The binder covers a mostly helical surface on the middle component of a three-component ABC system from an unclassified Bacillus. One target helix supplies much of the site, mixing exposed hydrophobic side chains with amides and acids, and neighboring helices, strands and loops complete it.

Target sequence: MSIKHIENLSLNPFFCSHILHHFLSGCNSKNAHISVMYLVLPFVFYQDTRTILVKANKKSDIYSVFFDKKENRVSLVGMQERIEFFWEYTNQSLIVGHNEEKFFVDKKITAINVVDYKQMKNIQIREYFRAAHYLGIILSKYDFKDVFIKLGVTIV

The starting design is a helical minibinder of 65 residues: MEDYFKNSKTLISSLKVALKLYKYVPKGWRPRQAKFILKFVERIFKYGSDEERVEALKLVKKVFS

Modelled complex:
């Protein structure tokens, strides 16, 4: 993960809850299974996957984004370690977002309202929200079990 | 940030969320969530009222029984 971006953007559950909110806003049904939420911070905070996601569009899928090009497959190396690193941040961010009524935590996490990353004036922050939004579009195209299989990611 | 998770107004609602995270994640993930739940129970016992301590134990028992 890029330490420079952490220095510019405070790594804290309040900021991270906005990232989760933008992810859910990108999801087709504005919800996602709890397990999928543990992918969001690792994909958004890691520069290589964030850069890929910022360039995505509404027609993007897991295959076209991460597997068509070899250099993009490399971005998935170390993802398990990143999931472990962000584990408690994800838990805390889910709690903050629920308590602040950004989304409702149950078996599925459901956005209470939709947010638009284009409204963020700060360019660097907007890139994080845009990456989360497109991750939502991409991952919500699949059943949550298939997401983990297709990405080659397991959580142990 | 640390103050948020010590705030007595949010301790029980935070524990309820943590218990849902435990309940609905795949079985192999549950040990990590149990660890996280214990941290919140410890905070409730340190910073919470006697009523909140009792409520925390009831919630934990309901999920882990």
């Amino acid at each position: 993960m890029s330490i420079k971006h952490i220095e510019n953007l405070s790594l804290n559950p309040f900021f991270c809850s906005h990232i989760l909110h933008h992810f859910l806003s990108g999801c087709n049904s504005k919800n996602a299974h709890i397990s999928v939420m543990y992918l969001v911070l690792p994909f958004v905070f890691y520069q290589d996957t964030r850069t890929i996601l910022v360039k995505a569009n509404k027609k993007s899928d897991i295959y076209s984004v991460f597997f068509d090009k070899k250099e993009n497959r490399v971005s998935l190396v170390g993802m398990q370690e990143r999931i472990e690193f962000f584990w408690e941040y994800t838990n805390q961010s889910l709690i903050v977002g629920h308590n602040e009524e950004k989304f409702f935590v149950d078996k599925k996490i459901t956005a209470i309202n939709v947010v638009d990353y284009k409204q963020m004036k700060n360019i660097q922050i907007r890139e994080y929200f845009r990456a989360a939004h497109y991750l939502g579009i991409i991952l919500s195209k699949y059943d949550f079990k298939d997401v983990f299989i297709k990405l080659g990611v397991t959580i142990v | 940030m640390e103050d948020y998770f010590k705030n007595s107004k949010t301790l029980i609602s935070s524990l309820k969320v943590a218990l849902k995270l435990y309940k609905y994640v795949p079985k192999g993930w549950r040990p990590r969530q149990a660890k996280f739940i214990l941290k919140f129970v410890e905070r409730i016992f340190k910073y919470g009222s006697d009523e909140e301590r009792v409520e925390a134990l009831k919630l934990v028992k309901k999920v882990f029984s």

All structures here are predictions, and each verdict on binding comes from assessing the modelled interface, with nothing measured. Every candidate is made from the best design so far, called the template, and compared with it. Replaced residues always belong to the binder, and their contact partners to the target.

## Candidate 1: M1D/Y4Q/V17Y

Binder Met1 touches target Asn12, Pro13 and Phe14. Tyr4 meets target Phe14 and Val96 and hydrogen-bonds to Asn99, while Val17 sits against Ile95, His98 and Val105.

The predicted effect is strongly negative, and no reliable bound arrangement emerges. Lost hydrophobic contact near the N-terminus, crowding at position 17, or both could be responsible.

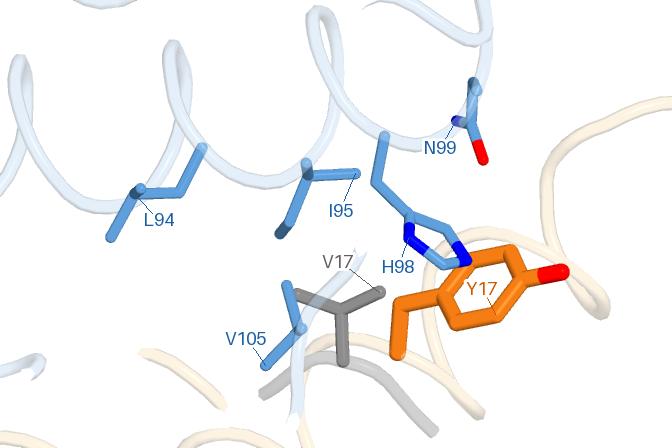
V17Y near target Ile95, His98 and Val105, with the old side chain gray, the new one orange and target residues blue. These views use one predicted model apiece and draw its polar contacts as dashes; the text follows the consensus of the predictions, so the two can differ.

## Candidate 2: V17W/W29L

Val17, on binder helix 2, faces target Ile95, His98 and Val105. Trp29, on helix 3, lies among target Ser35, Tyr38, Trp87, Phe148 and Ile155.

This pair has a strongly negative predicted effect, leaving the binder's placement uncertain. Tryptophan, like tyrosine, may be too large at 17, and leucine may underfill the space at 29.

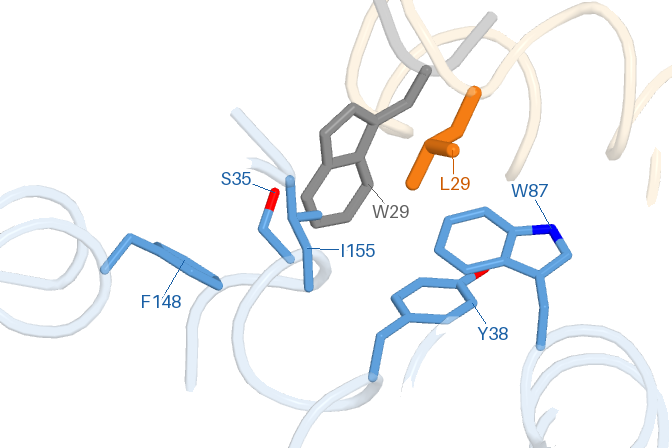
W29L among target Ser35, Tyr38, Trp87, Phe148 and Ile155.

## Candidate 3: F36T/I44T

Both replacements fall in helix 3. Phe36 rests against target Glu88, Asn91, Gln92 and Ile95, whereas Ile44 has no consistent partner.

The predicted effect is positive, and this becomes the template. Thr36 hydrogen-bonds to target Glu88 and Asn91, although binder Tyr4 loses its bond to Asn99 and Lys39 its salt bridge to Glu88. A small hydroxyl side chain plausibly suits this largely polar patch, but I44T may also contribute.

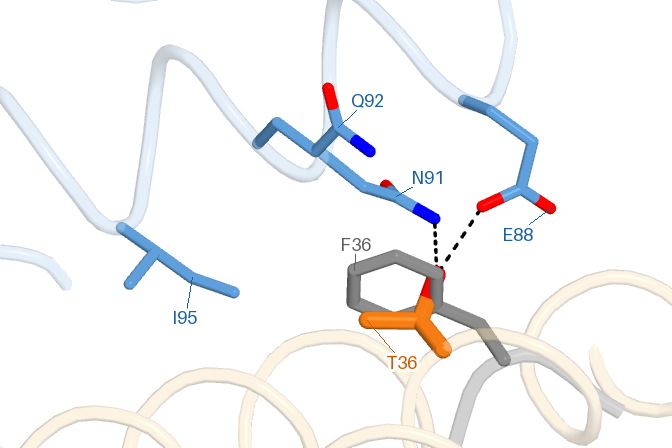
F36T beside target Glu88, Asn91, Gln92 and Ile95.

## Candidate 4: F5L/S14T/W29F

Phe5, on helix 1, touches target Gln92 and Val96, and Ser14 hydrogen-bonds to target Asn99. Trp29 occupies the patch around target Tyr38 and Trp87.

Together the replacements have a large negative predicted effect. Thr14 keeps its hydrogen bond, but Leu5 has no stable contact and Phe29 retains only target Trp87 and Ile155. Shrinking aromatic side chains at both ends of the interface probably costs too much buried surface.

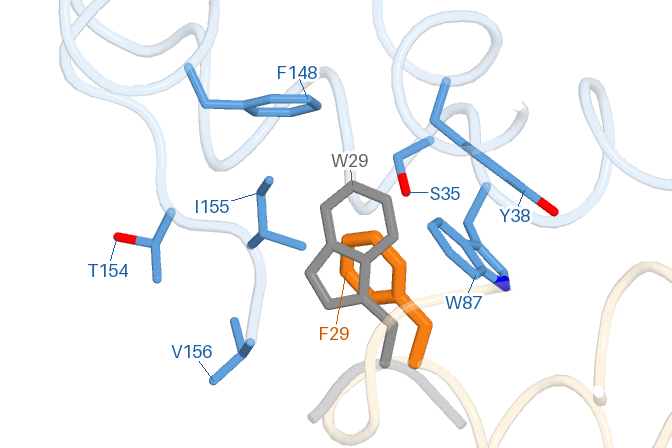
W29F with target Tyr38, Trp87, Phe148 and Ile155.

## Candidate 5: L21I/W29F

Leu21, on helix 2, nestles against target Ile34, Asn91 and Leu94, while Trp29 reaches from Ser35 and Tyr38 to Trp87, Phe148 and Ile155.

Again the predicted effect is strongly negative. Ile21 loses target Asn91, and Phe29 gains Val156 but gives up Ser35, Tyr38 and Phe148. Isoleucine branches closer to the backbone than leucine and may fit less well, though neither replacement is isolated here.

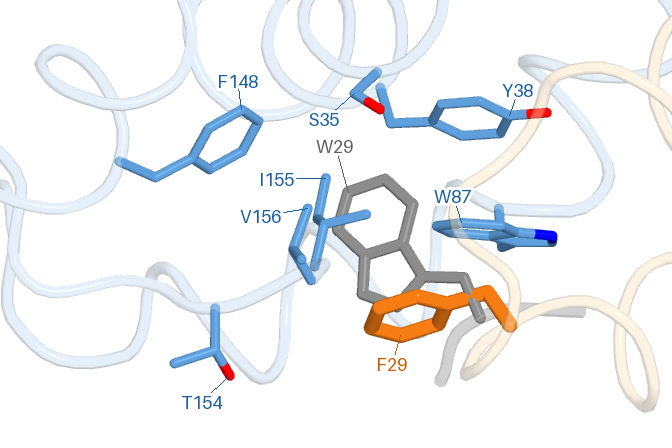
W29F near target Tyr38, Trp87, Ile155 and Val156.

## Candidate 6: Y24F/S65N

Tyr24, on helix 2, lies against target Ile34, Asp106 and Lys107. The terminal Ser65 makes no lasting contact.

The predicted effect is neutral, so the template stays. Phe24 keeps the same partners, suggesting that the ring matters more than its hydroxyl.

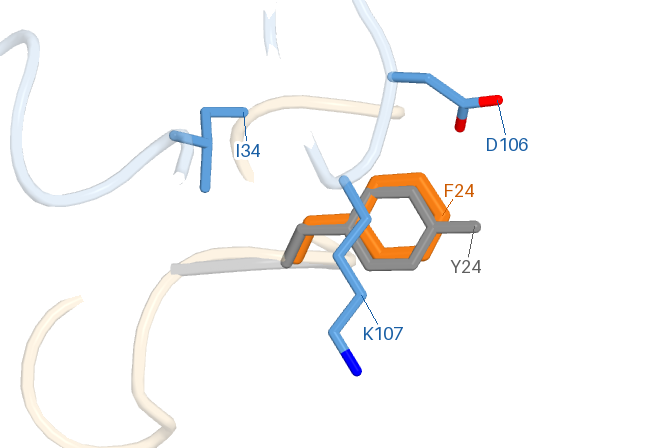
Y24F beside target Ile34, Asp106 and Lys107.

## Candidate 7: V25G/W29F/E52Q

Val25, in the loop after helix 2, touches target Tyr38, which is also a partner of Trp29. Glu52, on helix 4, has no regular target contact.

With a positive predicted effect, all three replacements enter the template. Gly25 only grazes the target, but binder Pro26 now meets Tyr38, and Phe29 contacts Tyr38, Trp87 and Ile155. Binder Lys20 trades a hydrogen bond to the Val105 backbone for a salt bridge with Asp106.

Phe29 misses target Tyr38 in candidates 4 and 5. Glycine may let the loop settle so that the smaller ring reaches it, which would make the value of W29F depend on its neighbors.

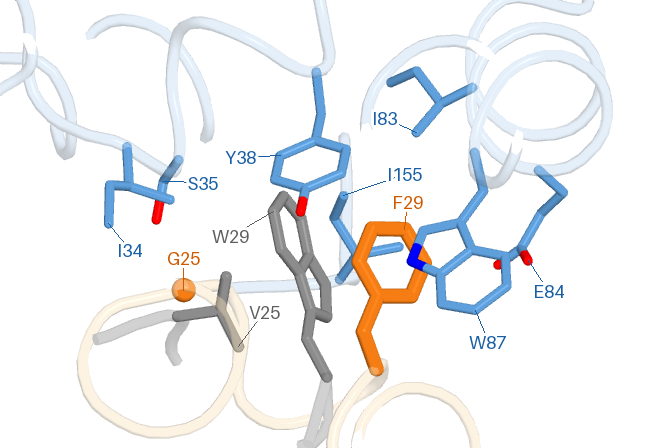
W29F and V25G with target Ile34, Ser35, Tyr38, Trp87 and Ile155.

## Candidate 8: F5P/S13D

Phe5 now covers target Gln92, Ile95 and Val96, and Ser13 hydrogen-bonds to target Asn99.

The predicted effect is negative by a wide margin. Both new residues merely brush the target, and binder Met1 and Tyr4 lose target Phe14. Proline removes the ring and may distort helix 1, while aspartate does not reproduce serine's hydrogen bond.

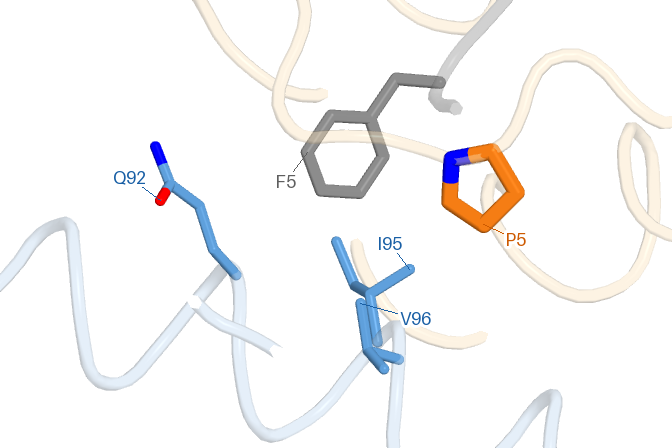
F5P near target Gln92, Ile95 and Val96.

## Candidate 9: L21N/Y24F/P26E

Leu21 contacts target Ile34, Asn91 and Leu94, and Tyr24 touches Lys107. In the loop, Pro26 leans on target Ser35, Tyr38 and Ile155.

A strongly negative predicted effect follows, with no dependable model of the complex. Since Y24F is tolerated in candidate 6, the likelier causes are the polar side chains at 21 and 26, where hydrophobic ones had covered the target.

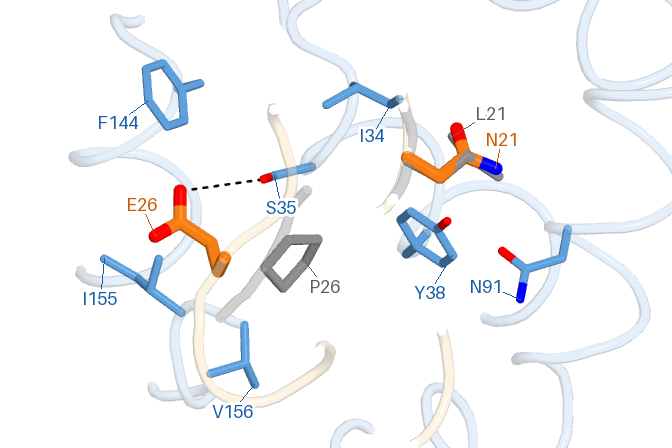
L21N and P26E with target Ile34, Ser35, Tyr38, Asn91 and Ile155.

## Candidate 10: S8P/Q33N

Ser8 sits in a loop without a stable target partner. Gln33, on helix 3, hydrogen-bonds to target Tyr38 and Asn91 and rests against Trp87.

Here the predicted effect is positive, and both replacements carry forward. Asn33 hydrogen-bonds to target Trp87 and Asn91, while binder Phe5 gains target Pro13 and Phe29 gains Ile83. The shorter amide may allow a closer fit, and proline may stiffen the loop, but their shares cannot be separated.

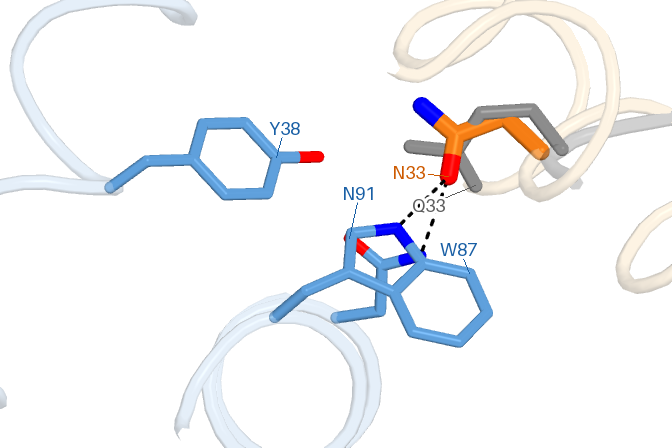
Q33N among target Tyr38, Trp87 and Asn91.

## Candidate 11: F5L/K39D

Phe5 touches target Pro13, Gln92, Ile95 and Val96. In this template, Lys39 on helix 3 again forms a salt bridge with target Glu88.

The pair's predicted effect is negative. Neither new residue holds a target contact, and binder Phe29 loses Tyr38 and Ile83. Leucine seems to lack the ring's reach, and aspartate puts a negative charge where lysine had complemented an acid.

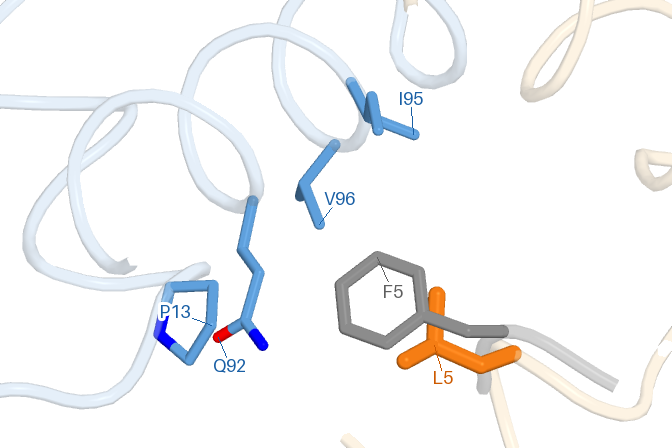
F5L beside target Pro13, Gln92, Ile95 and Val96.

## Candidate 12: Y24F/P31K

Tyr24 lies against target Ile34 and Lys107, while Pro31, on helix 3, has no persistent partner.

The predicted effect is essentially nil, and the template is retained. Phe24 keeps target Lys107 but loses Ile34, and Lys31 finds no regular contact. Once more the hydroxyl looks dispensable.

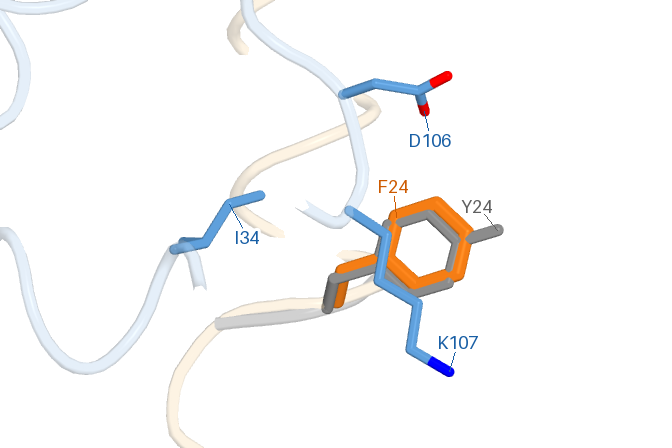
Y24F with target Ile34, Asp106 and Lys107.

## Candidate 13: L21Y/Y24H

Leu21 and Tyr24 share target Ile34. The leucine also meets Asn91 and Leu94, and the tyrosine Lys107.

These replacements have a negative predicted effect. Tyr21 exchanges target Leu94 for Ile95, His24 keeps only Lys107, and binder helix 3 loses contacts, including the Lys39 salt bridge. A bulky ring at 21 may shift the binder, while histidine offers less hydrophobic surface at 24.

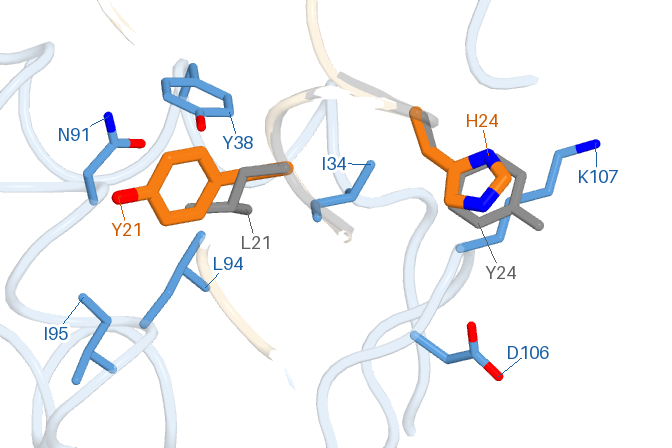
L21Y and Y24H near target Ile34, Asn91, Leu94, Ile95 and Lys107.

## Candidate 14: L21N/K27Q

Leu21 sits among target Ile34, Asn91 and Leu94. Lys27, early in helix 3, shares a backbone hydrogen bond with target Ile155.

The predicted effect is sharply negative. Gln27 shifts its backbone bond to target Val156, and Asn21 hydrogen-bonds to Asn91 but leaves Ile34 and Leu94. The new bond probably cannot repay the lost hydrophobic contact, consistent with candidate 9.

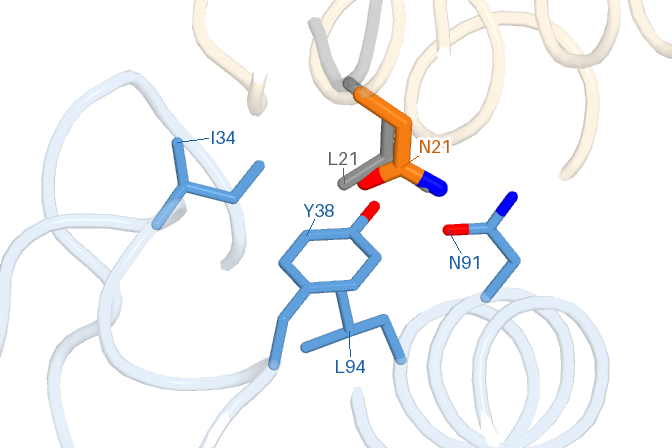
L21N among target Ile34, Tyr38, Asn91 and Leu94.

## Candidate 15: F5Y/R32M

Phe5 fills the patch formed by target Pro13, Gln92, Ile95 and Val96. Arg32, on helix 3, lies along target Trp87.

The result is a negative predicted effect. Met32 preserves the Trp87 contact, but Tyr5 only skims Gln92. The added hydroxyl may be hard to accommodate on this mostly nonpolar patch, although losing arginine's charge could matter too.

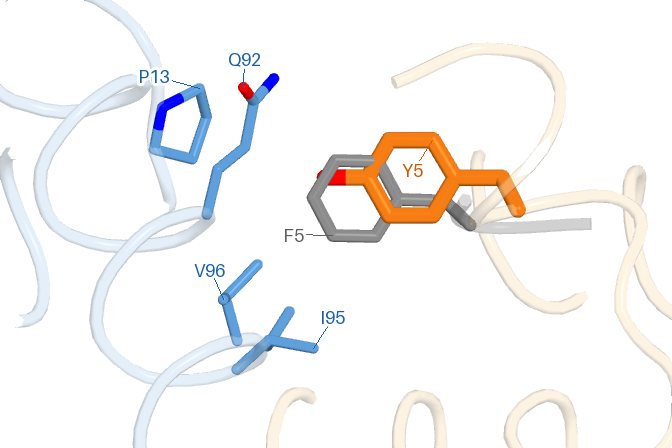
F5Y with target Pro13, Gln92, Ile95 and Val96.

## Candidate 16: Y24T/G25W

Tyr24 contacts target Ile34 and Lys107, while Gly25 makes only glancing contact with Ile34 and Ser35.

The predicted effect is large and negative. Trp25 spreads over target Ile34, Ser35, Tyr38 and Ile155 and hydrogen-bonds to Tyr38, yet Thr24 hardly reaches Ile34 and binder Lys20 loses its salt bridge. The added contacts apparently do not offset the missing ring at 24 or possible strain from replacing the loop's glycine.

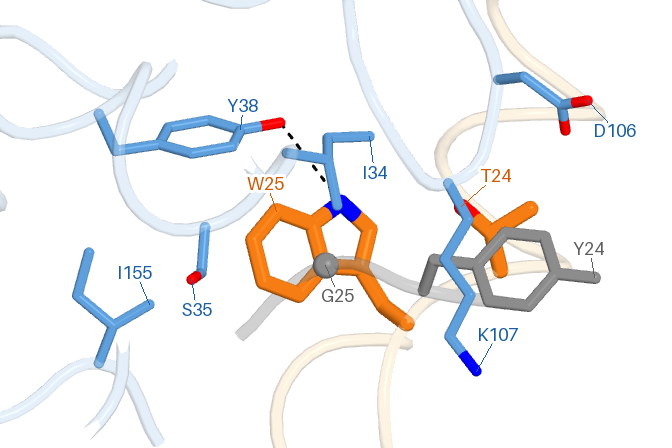
G25W and Y24T near target Ile34, Ser35, Tyr38, Lys107 and Ile155.

## Candidate 17: K20M/R32I

Lys20, on helix 2, forms a salt bridge with target Asp106, and Arg32 rests on target Trp87.

Replacing both has a negative predicted effect. Met20 touches target Val105 and Asp106 but cannot pair with the charge, and Ile32 loses Trp87. These losses are plausible causes, though they do not directly explain why distant binder Phe5 also sheds contacts.

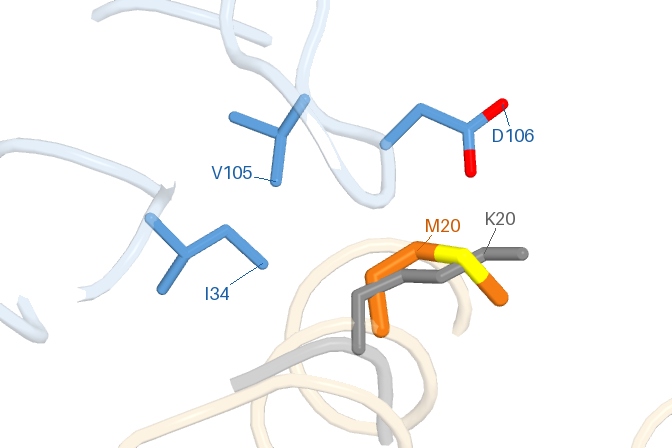
K20M beside target Ile34, Val105 and Asp106.

## What the target wants

The best design is candidate 10, whose predicted binding is far better than the starting design's. It carries S8P/V25G/W29F/Q33N/F36T/I44T/E52Q, and its interface is modelled with confidence.

Final sequence: MEDYFKNPKTLISSLKVALKLYKYGPKGFRPRNAKTILKFVERTFKYGSDEQRVEALKLVKKVFS

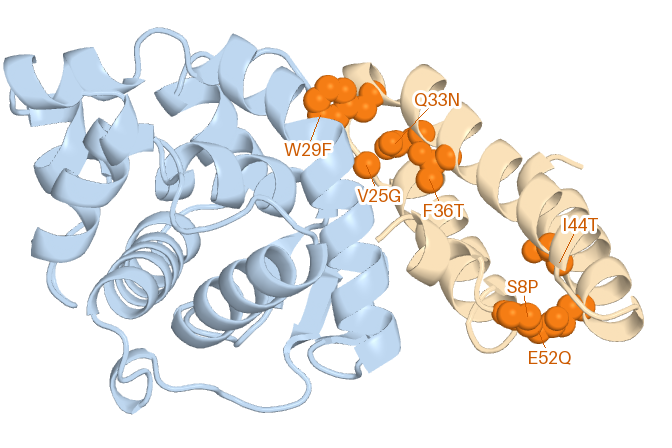
The final complex, with the target pale blue, the binder pale orange and side chains that differ from the start as orange spheres.

The predictions favor closely sized hydrophobic side chains along the target's main helix: binder Phe5 against Ile95 and Val96, Val17 against Ile95 and His98, and Leu21 between Leu94 and nearby Ile34. Binder Tyr4 covers target Phe14, and either tyrosine or phenylalanine serves at 24, beside target Lys107. Around target Tyr38, Trp87 and Ile155, the favored arrangement is Phe29 together with Gly25 and Pro26.

Polar partners complete the modelled fit. Binder Ser13 and Ser14 hydrogen-bond to target Asn99, binder Asn33 to target Trp87 and Asn91, and the backbone at 27 and 28 to target Ile155. Binder Lys20 and Lys39 pair with target Asp106 and Glu88, respectively, while Arg32 lays a long side chain on Trp87. Thr36 arrives with an improvement, but its contacts do not persist in the final model.

The predictions disfavor designs with bulky rings at 17, 21 or 25, asparagine at 21, substitutes for Phe5, or loss of the salt-bridging lysines. Because every candidate combines replacements, these preferences are inferences, but they point toward preserving snug hydrophobic contacts and matching charges before adding bulk or hydrogen bonds.